The target is shikimate kinase from Corynebacterium: MSKPRIVLVGPPGAGKTTVGRRLASTLSLQFVDTDQLIEEQYGTACGEVFSSLGEEQFRVAERAQVKKALAGSGVVSVGGGAVTTEETRELFADHTVVWLDVSDEVGFSRTSAAGTRPVLEADDPQKHYAELLASRRDWYREVSTYHVGTDGKRPSALVAEILELISRD

The starting binder is a nanobody, numbered sequentially along its chain: QVKLEESGGGLVQAGRSLRLSCAASEHFSRLASIGWFRQAPGKERESVAVIYLEFNYISYADSVKGRFTISRDNAKKTLYLQMNSLKPEDTAVYYCAALSKENWDDASWGQGTQVTVSS

Predicted complex (target, then binder):
């Protein structure tokens, strides 16, 4: 049975999409993004799917798409929240899973259209990001085969590092 | 790069409302974030309202909270800013900006639309 060459996990801003697409291209493999699969299934962005279904039903739909992606081939990027569900974490057994890690500050800056410009007001999206990452970090660690820090590294360097790691299998 | 085109700016009396639109060339599922920014004469550009699509968070500048509402229509690939109870200090060029999930270095910016609030 086929299975992905590489599975990427990590929070928003860690580089899963950029690094995943480049890995897939370098290896002449398909790139599959489980958030994109959910969005295609429902015809709208994941945030809206989450809002309309509620968390419980979203995690059921998410687990179904993760399971489907893991039965395929290529390079798979897994949505950042998938690890919150124990049954979904169990699906990663026997897979080569690379955790793309990032600090709170760098990860947030990579998700913000303003780049590194400060948020001027009482809403604190950076604090919200930090809390999200803190709540999930142990689960990323739990499911991963390899841990790759992404702070201060360009996507090409990350691709090279990951290729080195998986060639030693 | 996503292309962004703002519209809906103009001259409006204080206390009145205005709705800005931003047409995007890409589906919002390709974006990490999208939002509204503004720059008044002689001031630095500041965030007004931002949707962080990847972690389902909406932020507002404190000065507009309760008066402005960001929203979107995914099918039309259009972002909106509903601006109620406008004040002279809201006078600025309003910009739409988005960051692609695939390019964490380069936000895309629209050309801006002028909003002028008279007393």
């Amino acid at each position: 049975m086929s299975k992905p060459r590489i599975v990427l996990v990590g929070p928003p801003g860690a580089g899963k999409t950029t690094v995943g697409r480049r890995l897939a291209s370098t290896l002449s493999l398909q790139f599959v993004d489980t958030d994109q699969l959910i969005e295609e299934q429902y015809g709208t962005a994941c945030g809206e799917v989450f809002s309309s279904l509620g968390e419980e039903q979203f995690r059921v739909a998410e687990r179904a798409q993760v399971k489907k992606a893991l039965a395929g081939s290529g390079v798979v990027s897994v949505g950042g929240g998938a690890v919150t569900t124990e049954e979904t974490r169990e699906l990663f057994a026997d897979h080569t899973v690379v955790w793309l890690d990032v600090s709170d500050e760098v990860g947030f800056s990579r998700t913000s259209a303003a780049g590194t410009r400060p948020v001027l007001e009482a809403d604190d999206p950076q604090k919200h990001y930090a809390e999200l990452l803190a709540s999930r970090r142990d689960w990323y660690r739990e499911v991963s085969t390899y841990h790759v820090g992404t702070d201060g590294k360009r996507p090409s360097a990350l691709v090279a590092e990951i290729l080195e790691l998986i060639s030693r299998d | 790069q996503v292309k962004l085109e703002e519209s809906g700016g103009g001259l409006v009396q204080a206390g009145r409302s205005l709705r800005l639109s931003c047409a995007a060339s890409e589906h919002f599922s390709r974006l990490a974030s999208i939002g509204w920014f503004r720059q008044a004469p002689g001031k630095e550009r500041e965030s007004v309202a931002v949707i962080y699509l990847e972690f389902n968070y909406i932020s507002y500048a404190d000065s507009v909270k309760g008066r402005f509402t960001i929203s979107r229509d995914n099918a039309k690939k259009t972002l909106y800013l509903q601006m109620n109870s406008l004040k002279p200090e809201d006078t600025a060029v309003y910009y739409c900006a988005a960051l692609s999930k695939e390019n964490w270095d380069d936000a895309s910016w629209g050309q801006g639309t002028q909003v002028t609030v008279s007393s």

All structures and changes in binding described here are computed predictions, not measurements.

Q: Suppose S33R/Y57I is introduced into the starting binder. What happens to its binding?

A: It is predicted to weaken greatly, with no reliable bound arrangement. Ser33 in CDR1 normally hydrogen-bonds to the backbone of target Thr111 and Ala113, while Tyr57 in CDR2 rests against target Asp124, Pro125 and His128. Arginine may be too long for the first site, but either substitution could be responsible. The starting design remains the template, the best design so far.

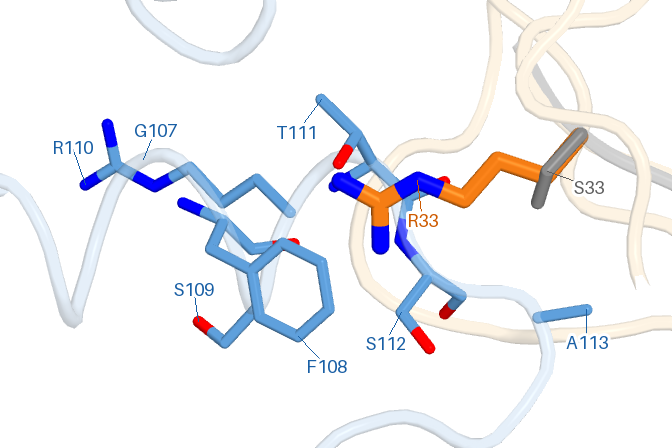
S33R laid onto the earlier pose near target Thr111 and Ala113, with the old side chain gray, the new one orange and target residues blue. Dashes in these pictures mark polar contacts in a single prediction; only those that persist from model to model count as bonds in the text.

Q: True or false: with A98T/L99I, the binder no longer binds as well as the template.

A: False; it is predicted to bind better. In CDR3, Thr98 only grazes target Ala113, as alanine did, and Ile99 keeps leucine's contacts with target Thr111, Ser112 and Ala113. Binder Ala32 newly meets target Thr111. The branched side chains may fit this helix end more snugly, though neither can take sole credit. Both enter the template.

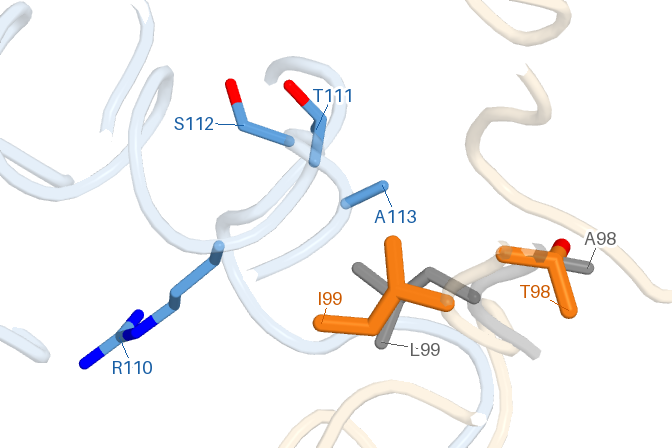
A98T/L99I beside target Thr111, Ser112 and Ala113.

Q: In which direction does S59V/E102D push binding?

A: Downward, in the prediction. In CDR2, valine lies against target Asp123 and Pro125 but cannot make Ser59's hydrogen bond to target Glu121. In CDR3, the shorter Asp102 keeps the salt bridge to target Arg21 but loses packing against it and target Thr17. Either loss could matter, and the template stands.

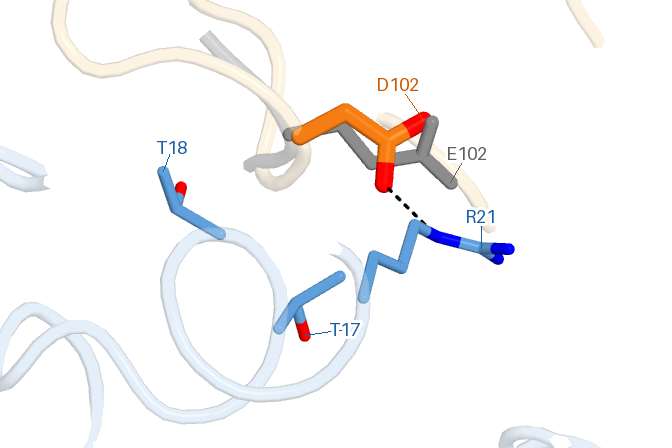
E102D near target Thr17, Thr18 and Arg21.

Q: If the binder carries L53T/I99L, does its binding get stronger?

A: No, it is expected to weaken. Position 53 in CDR2 has no lasting target contact either way. Leu99 adds target Arg110 to its neighbors, but binder Phe37 loses target Ala113 and binder Glu102 loses target Thr17. This fits a preference for isoleucine at 99, although L53T clouds the comparison. Neither is kept.

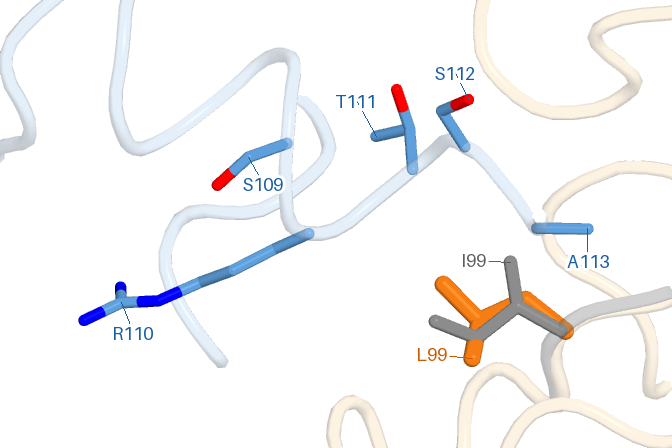
I99L alongside target Arg110 through Ala113.

Q: Suppose the next step is F55W. How does binding respond?

A: It likely improves. This CDR2 position keeps its contacts with target Pro12, Phe108 and Tyr129 and trades His128 for Leu132, so the larger ring plausibly fills a hydrophobic patch better. Binder Tyr52 leaves target Ser112, but the framework engages a target loop: its Phe37 meets target Val119, its Ser47 forms a backbone hydrogen bond with target Leu120, and its Arg45 nears target Arg117 despite their like charges. Trp55 joins the template.

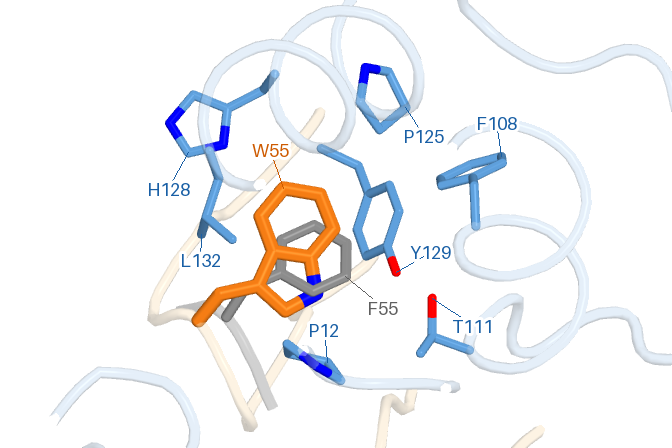
F55W among target Pro12, Phe108, Tyr129 and Leu132.

Q: True or false: S33V leaves the binder less able to bind than the template.

A: True; predicted binding falls sharply, and no dependable pose emerges. Valine lacks the hydroxyl that lets Ser33 hydrogen-bond to the backbone of target Thr111 and Ala113, and it adds bulk. The site seems to need a small polar group, so serine stays.

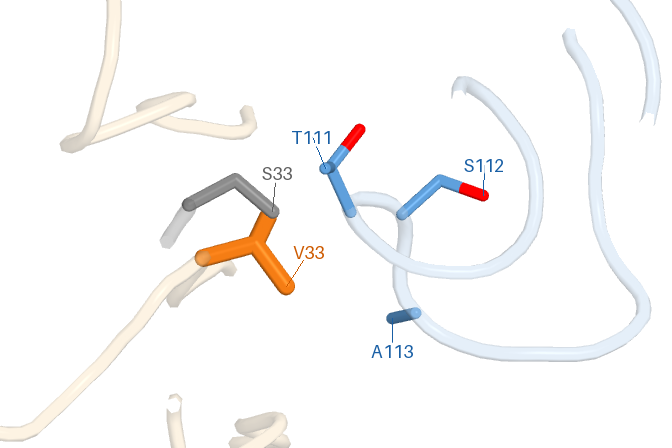
S33V next to target Thr111, Ser112 and Ala113.

Q: Which way does A97S move binding?

A: Steeply downward, as modelled. Both residues merely brush target Ala113 from the base of CDR3, so direct contacts explain little. The framework loses its contacts with target Arg117, Val119 and Leu120, perhaps because the added hydroxyl disturbs the binder's own packing. Alanine is retained.

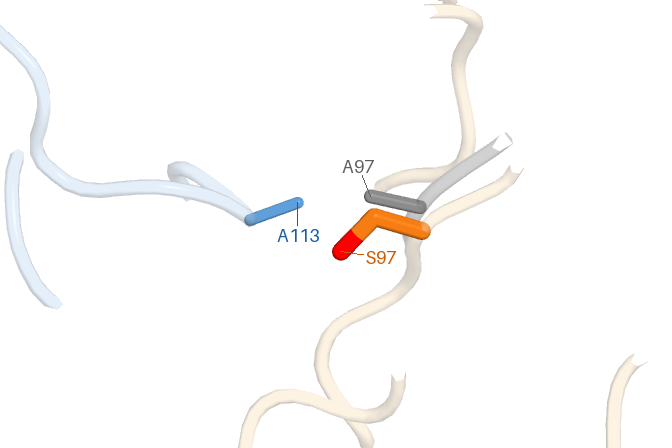
A97S near target Ala113.

Q: With W55M, would binding get stronger?

A: No, it is predicted to stay about the same. Methionine keeps target Tyr129 and Leu132, gives up Pro12 and Phe108, and picks up His128, while binder Asn56 reaches target Phe50. A flexible hydrophobic chain apparently serves about as well as the large ring. The template keeps Trp55.

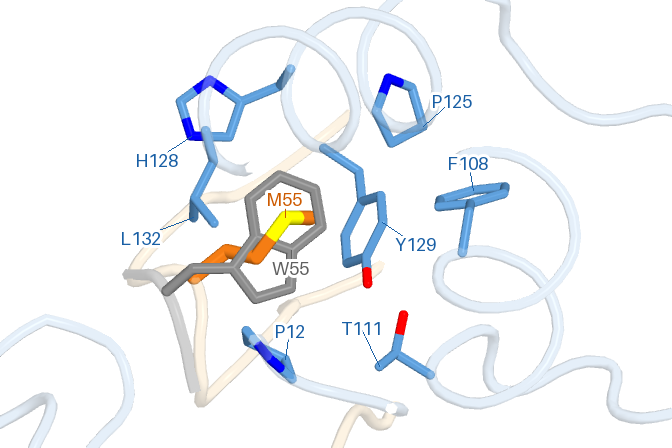
W55M among target Phe108, His128, Tyr129 and Leu132.

Q: Suppose I34V is introduced. What becomes of binding?

A: It probably weakens. Ile34 in CDR1 makes only glancing contact with target Ala113, and valine makes none that persists. The framework again lets go of target Arg117, Val119 and Leu120. The missing methyl group may help support the binding surface from within, and Ile34 stays.

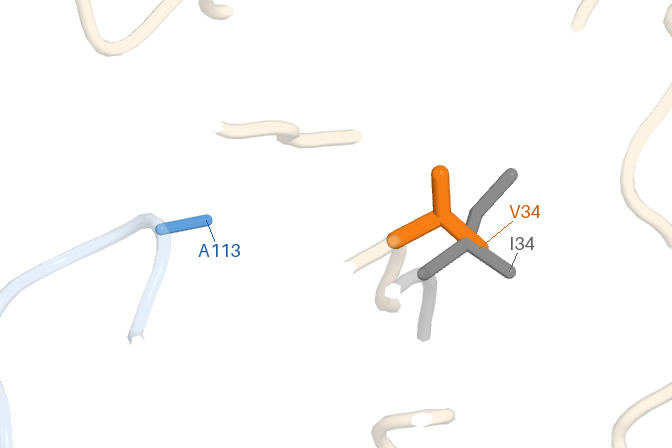
I34V near target Ala113.

Q: True or false: with S33D, binding falls below that of the template.

A: True, it is predicted to bind less well. Aspartate fits against target Thr111 through Ala113 and keeps a hydrogen bond to the Ala113 backbone, but loses the one to Thr111. Binder Phe37 and Ser47 also lose contacts. Being polar may let it fare better than valine, yet a carboxylate cannot donate a hydrogen bond as serine can. Ser33 remains.

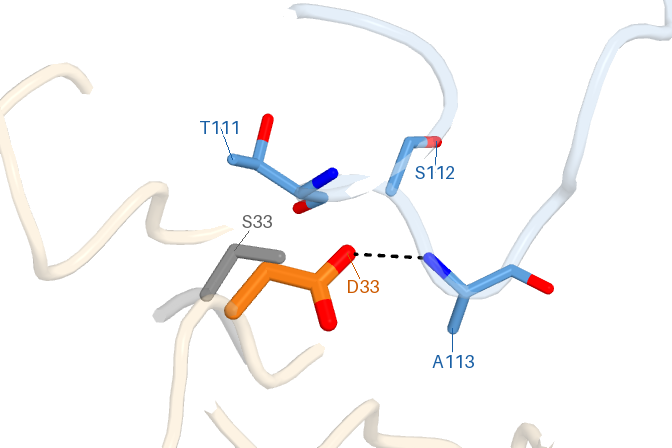
S33D against target Thr111, Ser112 and Ala113.

Q: Where does D106H take binding?

A: Downward, by prediction. Neither residue at this CDR3 position has a sustained target contact, so the effect is presumably indirect. Binder Ser33 loses its bond to target Ala113, Phe37 parts from target Val119, and binder Asp62 approaches the like-charged target Glu121. The template is unchanged.

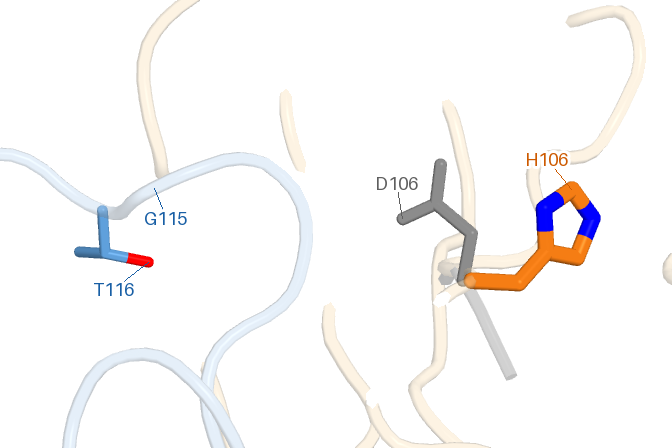
D106H near target Gly115 and Thr116.

Q: If the binder carries K101H, is its binding stronger?

A: No, it is expected to be far weaker. Lys101 in CDR3 scarcely reaches target Thr17, whereas His101 makes a backbone hydrogen bond to target Thr18, and binder Arg30 moves away from the like-charged target Arg21. Both changes look helpful, so the contacts do not explain the result. Lysine stays.

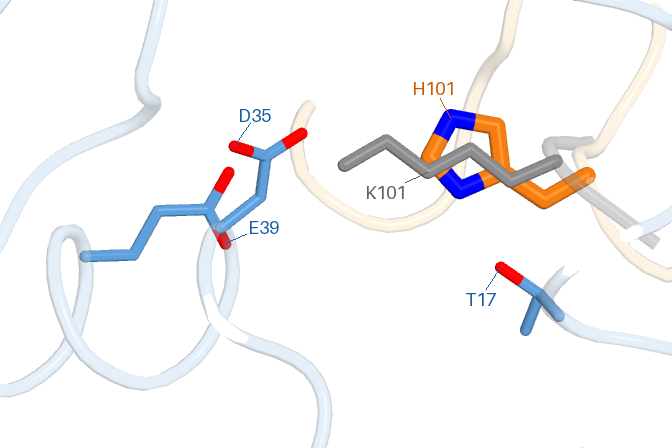
K101H with target Thr17, Asp35 and Glu39.

Q: Suppose the binder receives W104Q. What happens to binding?

A: It is predicted to drop a long way. Trp104 in CDR3 spans target Gly15, Arg110 and Pro155, while glutamine holds only Arg110. The framework's contacts with target Arg117, Val119 and Leu120 vanish too. A broad ring probably anchors CDR3 as a slim polar chain cannot, and tryptophan is retained.

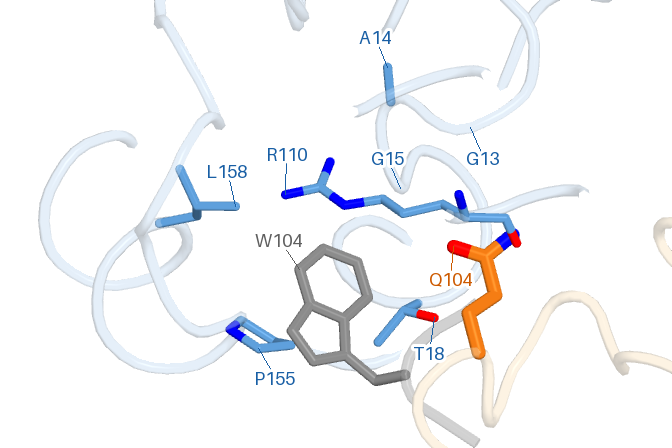
W104Q among target Gly15, Arg110 and Pro155.

Q: True or false: Y57R/A97E makes the binder bind less well than the template.

A: True, and by a wide predicted margin, with no trustworthy pose. The pair removes the tyrosine ring that lies on target Pro125 and His128 and puts a charge at position 97, where even serine was poorly tolerated. Either could be disruptive, and neither is adopted.

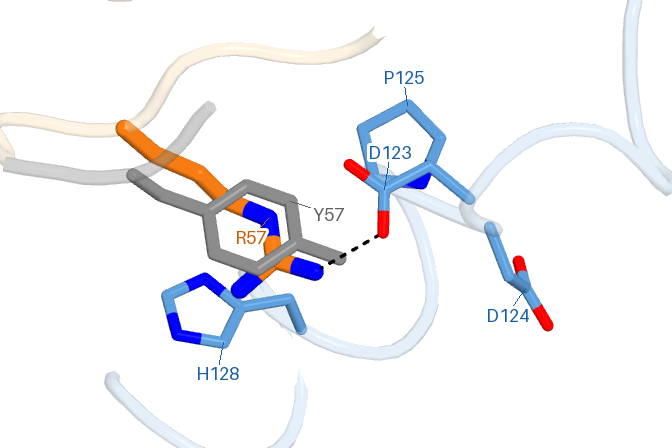
Y57R near target Pro125 and His128.

Q: In which direction does G35I shift binding?

A: Strongly downward, in the model. Gly35 in CDR1 hardly contacts target Ala113, whereas isoleucine presses on it and on target Pro118. Binder Ser47 and Ser59 gain hydrogen bonds, but Phe37 loses target Ala113, Ala114 and Val119. The new bulk seems to displace the target loop from space that glycine leaves open. Gly35 stays.

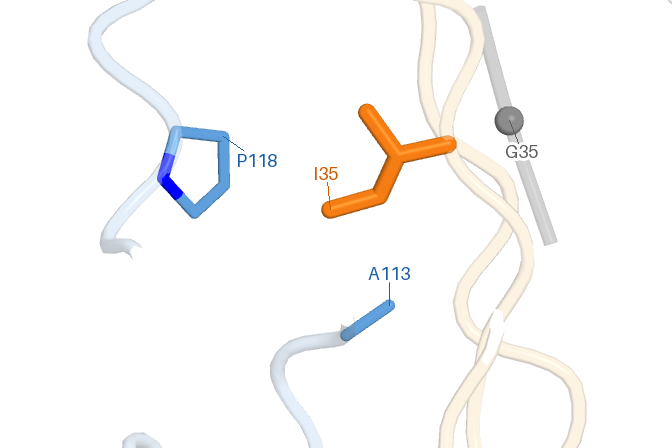
G35I beside target Ala113 and Pro118.

Q: Would N56S/Y57H strengthen binding?

A: No, it would likely weaken it greatly. In CDR2, Ser56 stays at the fringe of target Gly47 and Phe50, and His57 keeps target Pro125 and His128 while adding a hydrogen bond to target Asp123. The framework, however, loses target Arg117, Val119 and Leu120, which may outweigh that gain. The two effects cannot be separated, and the template holds.

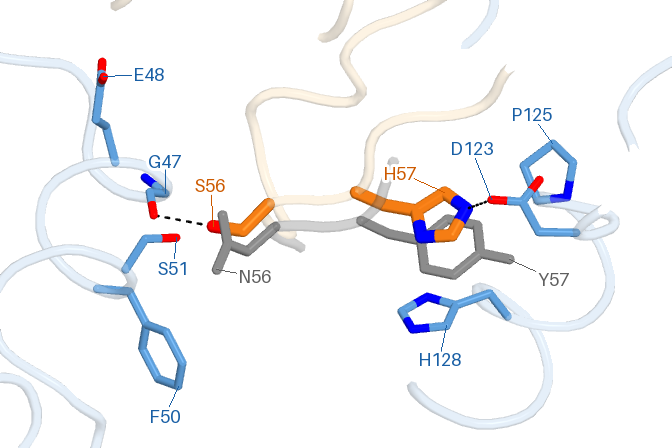
N56S/Y57H near target Gly47, Phe50, Asp123, Pro125 and His128.

Q: Suppose E102N is introduced. How does binding change?

A: It is predicted to improve. Asparagine gives up the salt bridge to target Arg21 and hydrogen-bonds to target Thr18 through its side chain instead of its backbone. Neighboring binder Asn103 now meets target Gly13 and bonds to the backbone of target Gly15, and binder Asn56 reaches target Phe50. The neutral amide may let CDR3 settle closer to this glycine-rich loop. Asn102 enters the template.

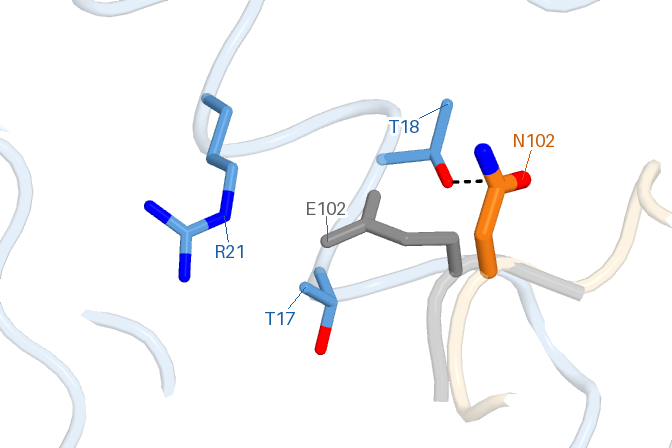
E102N beside target Thr17, Thr18 and Arg21.

Q: True or false: with I34V/A107Y, the binder no longer matches the template.

A: True; its computed binding is much poorer. Val34 only skims target Ala113. In CDR3, Tyr107 gains packing against target Gly115 and a hydrogen bond to target Thr116, but Asn102 reverts to a backbone bond with target Thr18, and Asn103 loses target Gly13 and its bond to Gly15. The ring may shift CDR3, though I34V was already unfavorable alone. Neither is kept.

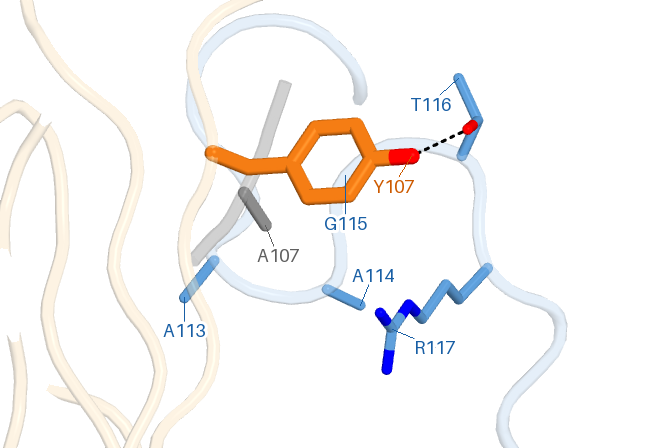
A107Y alongside target Ala113 through Arg117.

The best design carries F55W/A98T/L99I/E102N and is predicted to bind far better than the start, with a confidently modelled interface: QVKLEESGGGLVQAGRSLRLSCAASEHFSRLASIGWFRQAPGKERESVAVIYLEWNYISYADSVKGRFTISRDNAKKTLYLQMNSLKPEDTAVYYCATISKNNWDDASWGQGTQVTVSS

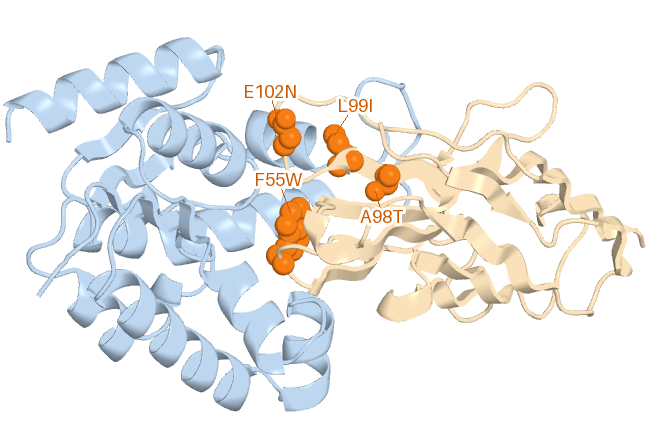
The whole final complex, with the target pale blue, the binder pale orange and the side chains that differ from the start as orange spheres.

The predictions favor a close fit around target Thr111 through Ala114: a small hydroxyl at binder position 33, no side chain at 35, and isoleucine at 99, supported only in combination with Thr98. The patch around target Tyr129 and Leu132 suits tryptophan or methionine at binder position 55. Tyr57 on target Pro125 and His128 appears worth keeping, though it was never changed alone. Near target Gly13, Gly15 and Thr18, the models prefer a neutral amide at binder position 102, even at the cost of a salt bridge, and a broad tryptophan ring at 104.

They also favor keeping binder Phe37, Arg45 and Ser47 against the target loop from Arg117 to Leu120, contacts that many weaker variants lose. They disfavor added bulk or charge at binder positions 33 and 35, and the replacements tried at Ile34, Ala97, Lys101 and Asp106, which matter despite having little direct contact. A new hydrogen bond seldom pays in these models when it costs contacts elsewhere.